# Replacements in an antibody against D,D-heptose 1,7-bisphosphate phosphatase

The target, D,D-heptose 1,7-bisphosphate phosphatase: MTNIQAIFIDRDGTIGGDTTIHYPGSFTLFPFTKVALQKLKANHIKIFSFTNQPGIADGIATVADFVQELEGFGFDDIYVCPHKHGDGCECRKPNTGMLLQAAEKHGLDLTQCAVIGDRWTDIVAGAKVNATTILVRTGAGYDALHTYRDKWAHIEPNYIAENFEDATNWVLNQL

The starting antibody Fv, numbered sequentially along each chain: VH: QVQLVQSGAEVKKPGASVKVSCKAFGYTFTSRYIHWVRQAPGQGLEWVGWIYPSNGRTNYAQKFQGRVTMTRDTSISTAYMELSRLRSDDTAVYYCARLENDDDGLDIWGQGTMVTVSS VL: DIQMTQSPSSVSASVGDRVTIACRASESIDYYLNWYQQRPGKAPQLLIYAADVLQSGVPSRFSGSGSGTDFTLTINSLQPEDFATYYCQQDSSRSVTFGGGTKLEIK

Predicted structure:
Amino acid sequence: MTNIQAIFIDRDGTIGGDTTIHYPGSFTLFPFTKVALQKLKANHIKIFSFTNQPGIADGIATVADFVQELEGFGFDDIYVCPHKHGDGCECRKPNTGMLLQAAEKHGLDLTQCAVIGDRWTDIVAGAKVNATTILVRTGAGYDALHTYRDKWAHIEPNYIAENFEDATNWVLNQL
Amino acid sequence: QVQLVQSGAEVKKPGASVKVSCKAFGYTFTSRYIHWVRQAPGQGLEWVGWIYPSNGRTNYAQKFQGRVTMTRDTSISTAYMELSRLRSDDTAVYYCARLENDDDGLDIWGQGTMVTVSS
Amino acid sequence: DIQMTQSPSSVSASVGDRVTIACRASESIDYYLNWYQQRPGKAPQLLIYAADVLQSGVPSRFSGSGSGTDFTLTINSLQPEDFATYYCQQDSSRSVTFGGGTKLEIK
């Protein structure tokens, strides 16, 4: 029986929204998201949000805006990368900085964690730390598997889910 | 059909101002950056700046600071670029263009607006 | 600002030829590099983004490569409709810059 300590879950296109970033106030969850998050918590799995939000650098929203929203959805902790891709940060996926920060703070073995996202950058970040990786087909998932496949050609996700609900059920079935 | 439609050609004298409009069709105007790019006759492309229509945030190329103002009217899905204190080297075609996502390129361009500055 | 240098400034080639256009950034821009085609009298059109990803509807004879500071646009089997000027554009910093352009003349 596999022990999953925590799951890192992307925001845009994974738990709601579409292929683009929707800021707090205009972001809508998928109908199944809240129930799926509750199922994970009921099985004593920590759930963390980890999201690239470059619009923060442009002054469109704040880190606090996203933290307040994501805490309201029931996440146990929130990781937000506020940088543009040219800022040279450690946190923007496919870099592993948000995962490493969470591992330090919460005492995690990342090999006992999972990553769920809709973008190739989510899967690459998870693969770099040997987490279980799950790609969802919602949001940018089609593009990850087709348009962007060459960016991550050497990586296969552990599961390709139709949506976040399917991803959650698959994880729970692995326990 | 996604498109950007710009206002017509303008002829101006040095020292005047010009305001070019860019109307968006077929997508959610407020959730995408609008960039402005100009091209002087026989020359390359030059970035002027961007606006994020939802909140009106702007970023201007250093060359245009103090002379350019970008605004929008979300009720009619229209972006504006105003360039003041015109001089002859501001003669160019001015394009608006949409950025779908910050990792993508400028995927939809307006037809361009010729602005001619002459005495 | 990041300077973008294109070469050559113009190239003359025949239908069916392979043409290569270079673009160099003054500092690393990772893969945040886009290519545009501009036909005479028309607005630019996005060809390639993220260094090597073809925009929807762009013919497969176009390809991009490179990362860091050195990038290449390649047109395999040049067609008459490829007569245009090509621009690279960096998308790595808070300011945007274009290369000087490469005019492709056929015949």
């Amino acid at each position: 029986m596999t022990n999953i300590q925590a799951i890192f879950i992307d925001r845009d296109g994974t738990i709601g929204g579409d292929t683009t970033i929707h800021y707090p106030g205009s972001f809508t969850l998928f109908p199944f998201t809240k129930v799926a998050l509750q199922k994970l918590k009921a099985n004593h799995i920590k759930i963390f949000s980890f999201t690239n939000q470059p619009g923060i650098a442009d002054g469109i929203a704040t880190v606090a805006d996203f933290v307040q929203e994501l805490e309201g959805f029931g996440f146990d902790d929130i990781y937000v990368c506020p940088h543009k891709h040219g800022d040279g940060c450690e946190c923007r996926k496919p870099n592993t900085g948000m995962l490493l920060q969470a591992a330090e703070k919460h005492g995690l073995d990342l090999t006992q964690c999972a990553v769920i996202g809709d973008r190739w950058t989510d899967i690459v970040a998870g693969a770099k730390v040997n987490a279980t990786t799950i790609l969802v087909r919602t949001g940018a998932g089609y593009d990850a598997l087709h348009t962007y496949r060459d960016k991550w050609a050497h990586i296969e996700p552990n599961y390709i889910a139709e949506n976040f609900e399917d991803a959650t059920n698959w994880v729970l079935n692995q326990l | 059909q996604v498109q950007l439609v710009q206002s017509g050609a303008e002829v101006k004298k040095p020292g005047a101002s010009v305001k070019v409009s860019c109307k968006a069709f077929g997508y959610t105007f407020t959730s995408r950056y609008i960039h402005w790019v100009r091209q002087a006759p026989g020359q390359g492309l030059e970035w002027v700046g961007w606006i994020y229509p939802s909140n009106g945030r702007t970023n201007y190329a250093q060359k245009f600071q103090g002379r350019v103002t970008m605004t929008r009217d979300t009720s009619i899905s229209t972006a504006y670029m105003e360039l003041s204190r015109l001089r002859s080297d501001d003669t160019a075609v001015y394009y608006c263009a949409r950025l779908e996502n910050d990792d993508d390129g400028l995927d939809i361009w307006g037809q361009g607006t010729m602005v001619t500055v002459s005495s | 600002d990041i300077q973008m240098t294109q070469s050559p400034s113009s190239v003359s080639a025949s239908v069916g030829d392979r043409v290569t256009i270079a673009c160099r950034a003054s500092e690393s821009i990772d893969y945040y590099l886009n290519w545009y085609q501009q036909r005479p009298g028309k607005a630019p059109q996005l060809l390639i983004y993220a260094a090597d990803v073809l925009q929807s509807g762009v013919p497969s004879r176009f390809s991009g490569s490179g990362s860091g500071t050195d990038f290449t646009l390649t047109i395999n089997s040049l067609q008459p409709e490829d007569f245009a000027t090509y621009y690279c554009q960096q998308d790595s910093s808070r300011s945007v810059t274009f290369g000087g352009g490469t005019k492709l003349e056929i015949k």

Every structure and effect on binding described here comes from computation, not from experiment.

## Heavy-chain D102L with light-chain D52S and S92E

Heavy-chain Asp102 rests on target Pro54, light-chain Asp52 forms a salt bridge with target Lys151, and light-chain Ser92 shares a backbone hydrogen bond with target Gly86. What does replacing all three do?

The mutant is predicted to bind more weakly, so the start remains the running best. Leu102 reaches target Ile21 as well as Pro54, and light-chain Ser93 gains contacts with target Lys84 and Asp87. However, the salt bridge and the Gly86 bond disappear, which may outweigh those gains.

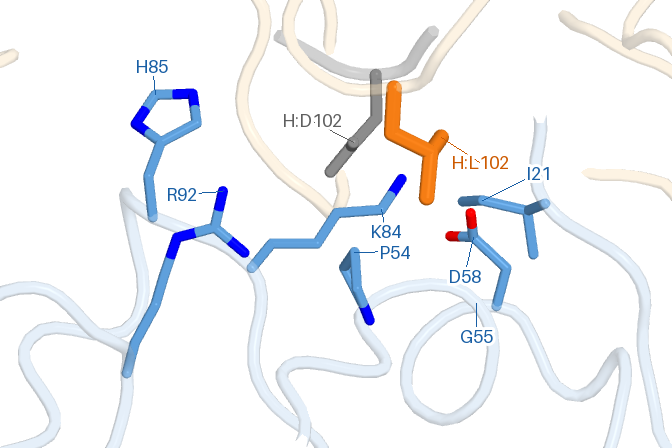
Heavy-chain D102L near target Ile21 and Pro54, with the old side chain gray, the new one orange and target residues blue. These views use one predicted model apiece and draw its polar contacts as dashes; a bond that most other predictions lack is treated as absent in the text.

## Heavy-chain R57G and D103T with light-chain Y31F

Heavy-chain Arg57 lies against target Gly59, and light-chain Tyr31 against target Trp120. Heavy-chain Asp103 hydrogen-bonds to target His85 and pairs with target Arg92. How do less polar residues fare?

The predicted effect is strongly negative, and no reliable bound arrangement emerges. Threonine cannot supply the charge that complements Arg92, one possible cause among the three replacements.

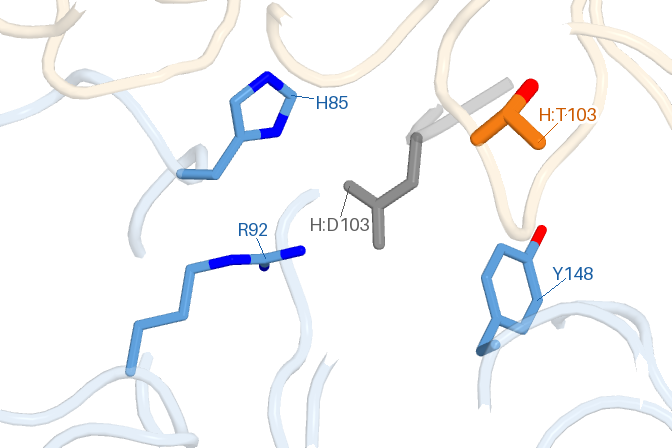
Heavy-chain D103T with target His85, Arg92 and Tyr148.

## Heavy-chain N101E and D104L

Heavy-chain Asn101 only grazes target Thr19, Thr20 and Ile21, as heavy-chain Asp104 does target Tyr148. What happens with glutamate and leucine here?

The pair is computed to be unfavorable. Glu101 meets target Thr20 and forms a salt bridge with target Arg119, while Leu104 stays peripheral. Heavy-chain Asp103 loses its bridge to target Arg92, possibly the more valuable one.

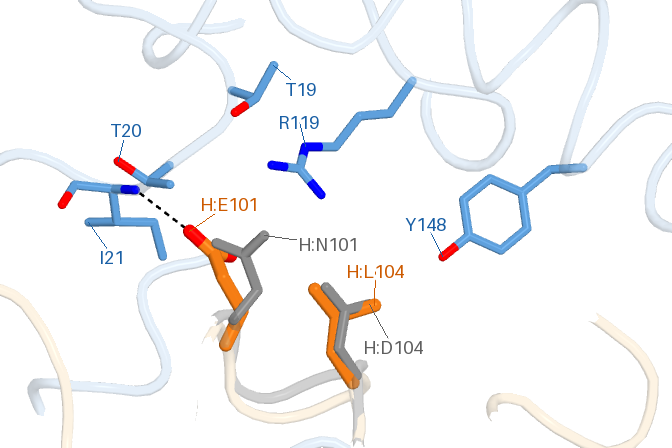
Heavy-chain N101E and D104L with target Thr20, Arg119 and Tyr148.

## Heavy-chain W50Y and D104F with light-chain Y32T

Heavy-chain Trp50 sits against target Asp58, heavy-chain Asp104 brushes target Tyr148, and light-chain Tyr32 leans on target His85. What comes of redistributing the aromatic rings?

This mutant is far inferior by the score and cannot be placed on the target with confidence. Shrinking Trp50 and Tyr32 may remove supporting surfaces, but there are no dependable contacts to confirm it.

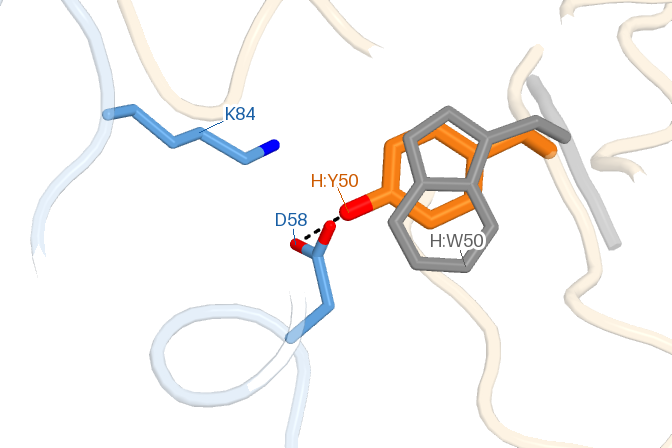
Heavy-chain W50Y beside target Asp58 and Lys84.

## Light-chain S92E and R94S

Light-chain Ser92 bonds to the backbone of target Gly86. Light-chain Arg94 hydrogen-bonds to the backbone of target Ala57 and pairs with target Asp87. How does this loop respond to glutamate and serine?

The mutant is predicted to bind much more weakly. Glu92 touches Gly86 without the hydrogen bond, and Ser94 merely skims target Asp58 and Lys84. Serine probably lacks arginine's reach, and a more negative loop may sit poorly near Asp87.

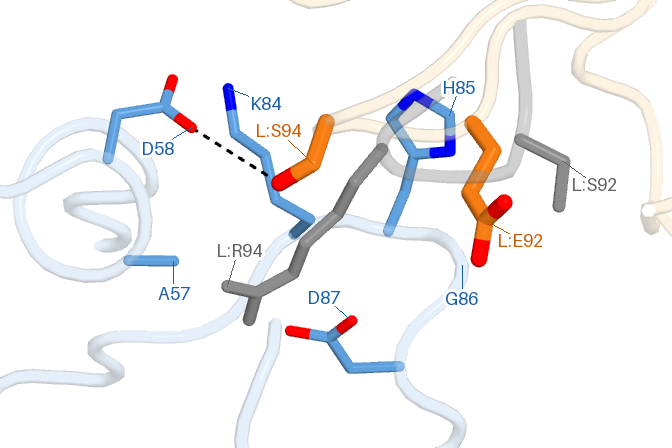
Light-chain S92E and R94S with target Ala57, Gly86 and Asp87.

## Light-chain Y32T, V53L and R94K

In the light chain, Tyr32 contacts target His85, Val53 contacts target Thr147 and Tyr148, and Arg94 links target Ala57 and Asp87. What follows from one smaller residue and two conservative replacements?

The predicted effect is negative. Thr32 still meets His85 and Leu53 meets target Tyr148 and Lys151, but Lys94 finds no lasting partner. Light-chain Asp91 also loses its bond to His85, despite new contacts elsewhere. Positive charge alone may not substitute for arginine's hydrogen-bonding geometry.

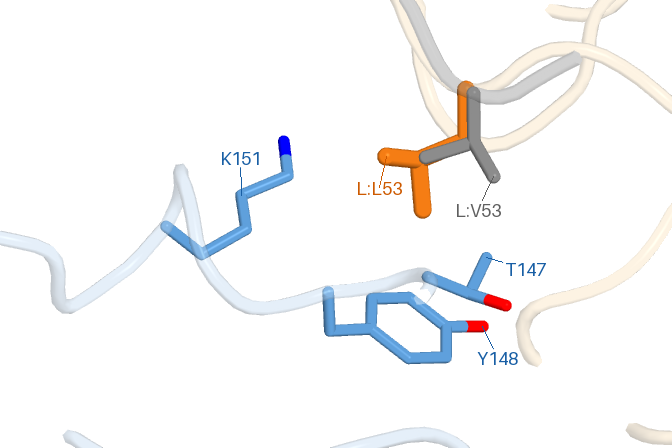
Light-chain V53L with target Thr147, Tyr148 and Lys151.

## Heavy-chain S31N, R32H and D102I

In the heavy chain, Ser31 has no stable target contact, Arg32 grazes target Thr20, and Asp102 rests on target Pro54. Does replacing them matter?

Predicted binding is about unchanged, and the start stays the running best. Asn31 and His32 do not engage the target, Ile102 keeps the Pro54 contact, and heavy-chain Asn101 settles against Thr20. Position 102 appears not to need a charge.

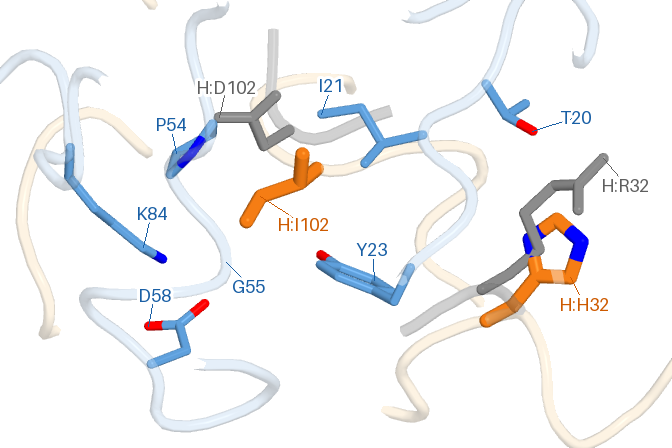
Heavy-chain D102I and R32H near target Thr20 and Pro54.

## Heavy-chain N55V and D102I with light-chain I29L

Heavy-chain Asn55 skims target Gly59 and Ile60, heavy-chain Asp102 touches target Pro54, and light-chain Ile29 has no steady target partner. What do these three aliphatic replacements bring?

The mutant is predicted to bind more tightly and becomes the running best, carrying all three forward. Val55 nestles against Ile60, Ile102 stays on Pro54, and Leu29 remains uninvolved. Heavy-chain Asn101 gains contact with target Thr20, while light-chain Arg94 loses its salt bridge to target Asp87. Matching nonpolar side chains to nonpolar target residues plausibly helps, although no replacement is tested alone.

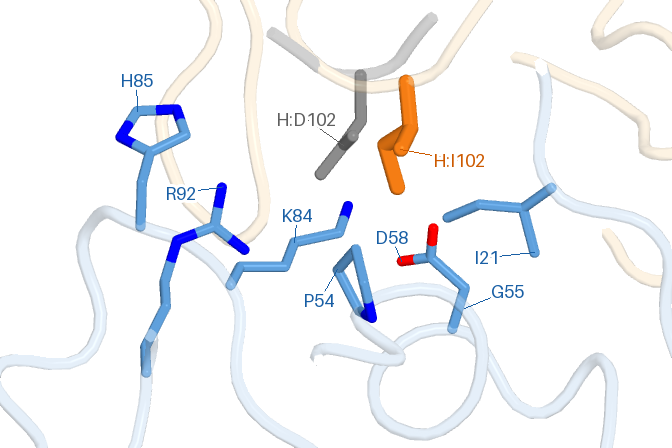
Heavy-chain D102I near target Ile21 and Pro54.

## Light-chain D91G and S92G

In the new running best, the backbone of light-chain Asp91 hydrogen-bonds to target His85, while light-chain Ser92 brushes target Lys84 and His85. What if both side chains go?

The double replacement is computed to be unfavorable. Gly92 makes a backbone bond with target Gly86, but Gly91 loses the bond to His85. Adjacent glycines may leave the loop too flexible.

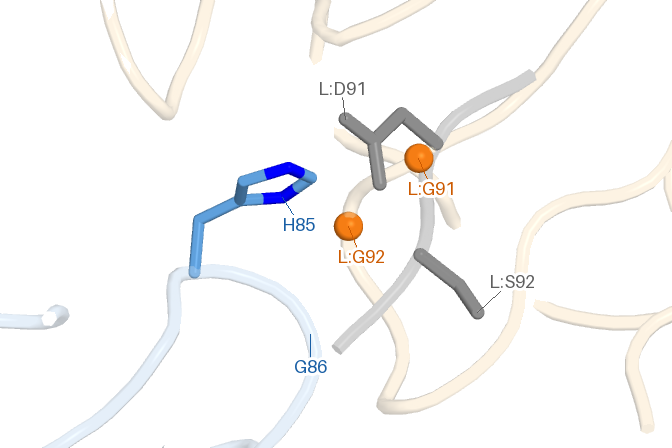
Light-chain D91G and S92G beside target His85 and Gly86.

## Light-chain A50I, D52I and D91Y

Light-chain Ala50 lightly touches target Tyr148 and Lys151, light-chain Asp52 pairs with that lysine, and light-chain Asp91 bonds to target His85. How do bulkier, uncharged residues compare?

They are inferior by the score. Ile50 presses against Tyr148 and Tyr91 preserves the backbone bond, but Ile52 only grazes target Thr147. As with D52S, losing the Lys151 salt bridge is a likely cost.

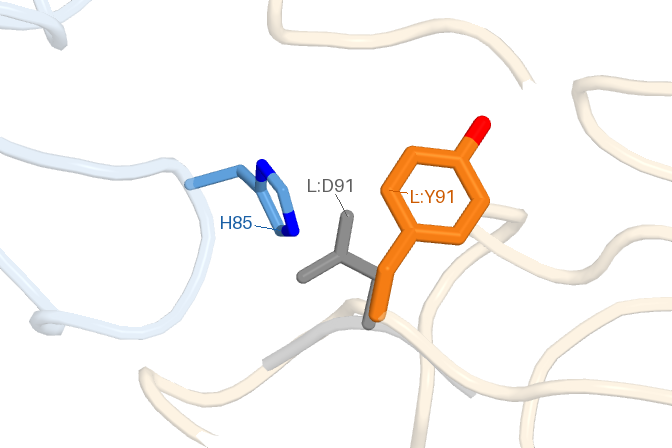
Light-chain D91Y beside target His85.

## Heavy-chain W50Y with light-chain Y31D and Y32H

Heavy-chain Trp50 meets target Asp58, light-chain Tyr31 meets target Trp120 and Lys151, and light-chain Tyr32 meets target His85. What is the effect of smaller, more polar residues?

Much weaker binding is predicted, with no trustworthy pose. Loss of broad aromatic contact is a reasonable guess, but the individual contributions cannot be separated.

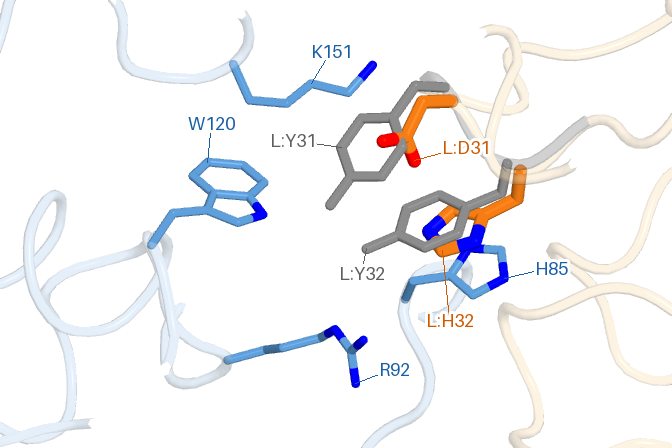
Light-chain Y31D and Y32H, laid onto the running best's pose, with target His85, Arg92, Trp120 and Lys151.

## Heavy-chain N101E and D104L

Heavy-chain Asn101 now touches target Thr20 and hydrogen-bonds to the backbone of target Thr19, while heavy-chain Asp104 has no stable target contact. How does this pair of replacements fare in the present background?

The predicted effect is positive, and both join the running best. Glu101 lies along target Thr20 and Ile21 and bonds to the Ile21 backbone, while Leu104 brushes target Tyr148. This time heavy-chain Asp103 keeps its salt bridge with target Arg92, which may explain why the same pair gives the opposite result.

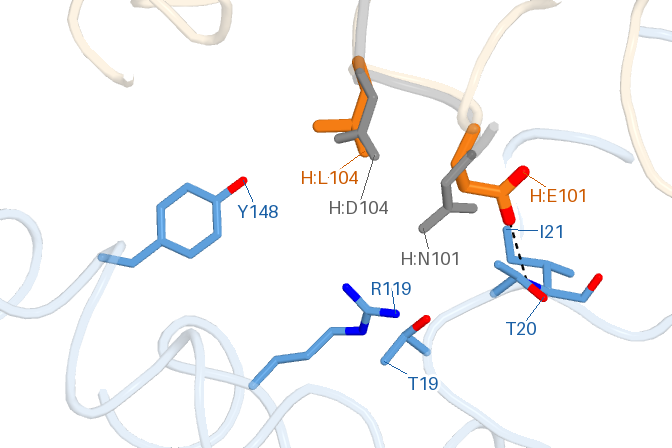
Heavy-chain N101E and D104L with target Thr19, Thr20, Ile21 and Tyr148.

## Heavy-chain R57T with light-chain A50E and D91Y

Heavy-chain Arg57 lies across target Gly59 and Ile60. Light-chain Ala50 and Asp91 now only skim target Lys151 and His85, respectively. What results from replacing them together?

The combination is computed to be highly unfavorable, and its placement is too uncertain to show contacts. Threonine, like glycine earlier, may be too short to cover the surface Arg57 reaches, though both come with other replacements.

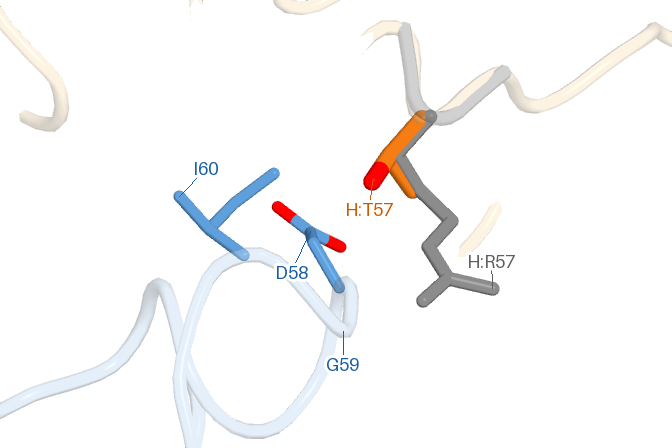
Heavy-chain R57T, laid onto the running best's pose, with target Asp58, Gly59 and Ile60.

## Heavy-chain Y33L and D103Q

Heavy-chain Tyr33 hydrogen-bonds to target Asp58 and rests against it and target Ile60. Heavy-chain Asp103 pairs with target Arg92. How do leucine and glutamine perform?

The mutant is predicted to bind far more weakly, and no convincing complex is modelled. Leucine lacks the hydroxyl and glutamine the charge, so two polar anchors are probably compromised at once.

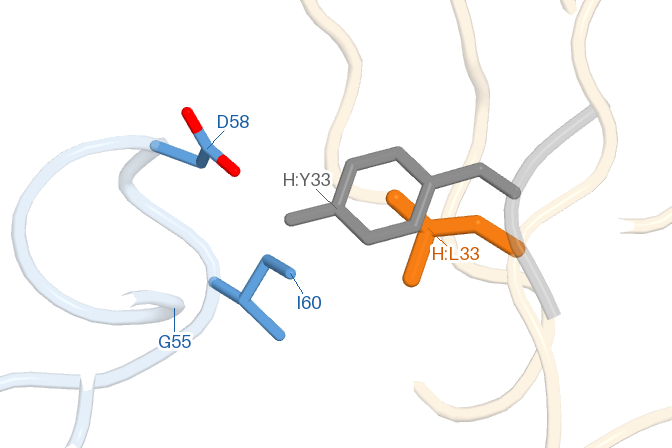
Heavy-chain Y33L with target Gly55, Asp58 and Ile60.

## Heavy-chain Y52F with light-chain S92R

Heavy-chain Tyr52 contacts target Tyr23 and Ile60, and light-chain Ser92 again shares a backbone bond with target Gly86. What happens when one loses its hydroxyl and the other grows?

By the score, this mutant is inferior. Phe52 keeps the ring's contacts, while Arg92 in the light chain lies against target His85 and Gly86 without the backbone bond. Light-chain Tyr32 also loses a hydrogen bond to target Arg92. The missing bonds may outweigh the added contact.

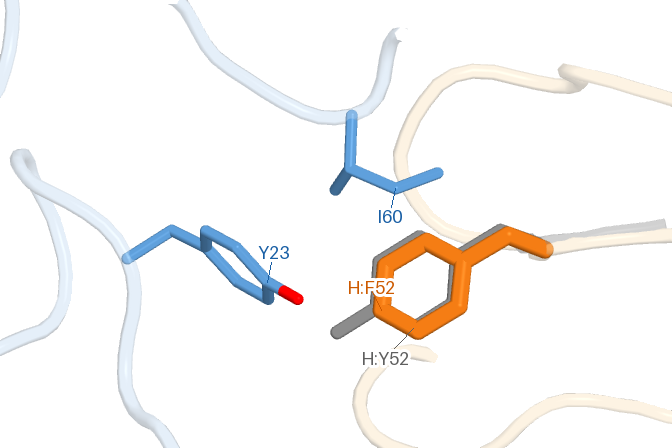
Heavy-chain Y52F with target Tyr23 and Ile60.

## Heavy-chain I102P with light-chain Y31R

Heavy-chain Ile102 sits on target Pro54, and light-chain Tyr31 against target Trp120 and Lys151. What do proline and arginine do here?

The predicted effect is strongly negative. Pro102 retains the Pro54 contact, but Arg31 hardly touches tyrosine's former partners. Heavy-chain Glu101 trades its Thr20 contact and Ile21 bond on the target for a salt bridge to target Arg119, and heavy-chain Val55 leaves target Ile60. Despite other new contacts, lost aromatic packing and a loop reshaped by proline could both contribute.

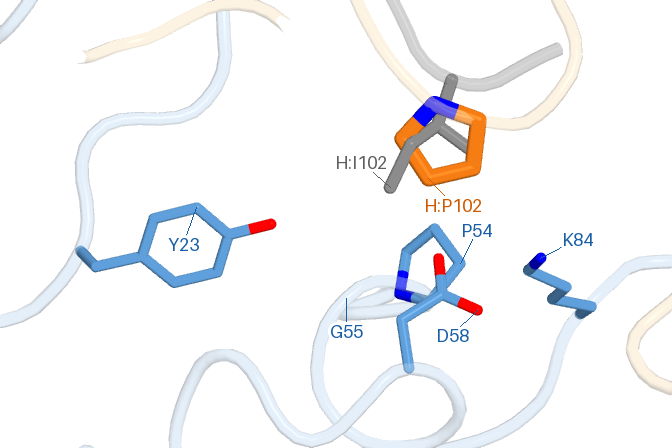
Heavy-chain I102P near target Tyr23, Pro54 and Asp58.

## The resulting design and what the target favors

The overall best carries heavy-chain N55V, N101E, D102I and D104L with light-chain I29L. It is predicted to bind much more tightly than the start, and its interface is modelled with confidence.

Its sequence: VH: QVQLVQSGAEVKKPGASVKVSCKAFGYTFTSRYIHWVRQAPGQGLEWVGWIYPSVGRTNYAQKFQGRVTMTRDTSISTAYMELSRLRSDDTAVYYCARLEEIDLGLDIWGQGTMVTVSS VL: DIQMTQSPSSVSASVGDRVTIACRASESLDYYLNWYQQRPGKAPQLLIYAADVLQSGVPSRFSGSGSGTDFTLTINSLQPEDFATYYCQQDSSRSVTFGGGTKLEIK

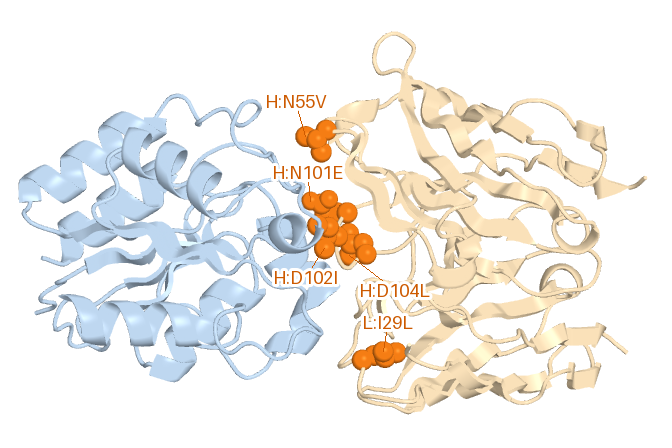
The final complex, with the target pale blue, the binder pale orange and side chains that differ from the start as orange spheres.

The predictions favor aromatic and nonpolar cover over target Tyr23, Pro54 and Asp58 to Ile60. Heavy-chain Tyr33, Trp50, Tyr52, Val55 and Ile102 supply it along with the long Arg57, and Tyr33 adds a hydrogen bond to Asp58. They also favor light-chain Tyr31 against target Trp120, Tyr32 against target His85, and Val53 against target Thr147 and Tyr148.

The preferred polar partners are specific: acids at heavy-chain 103 for target Arg92 and at light-chain 52 for target Lys151. Heavy-chain Glu101, light-chain Ser92 and light-chain Arg94 hydrogen-bond to the target backbone at Ile21, Gly86 and Ala57, respectively.

The predictions discourage shrinking the contacting aromatics, neutralizing those two acids, replacing heavy-chain Arg57 or light-chain Arg94, and putting glycines at light-chain 91 and 92 or proline at heavy-chain 102. Because every mutant combines replacements, each positional preference is an inference and may depend on the surrounding sequence.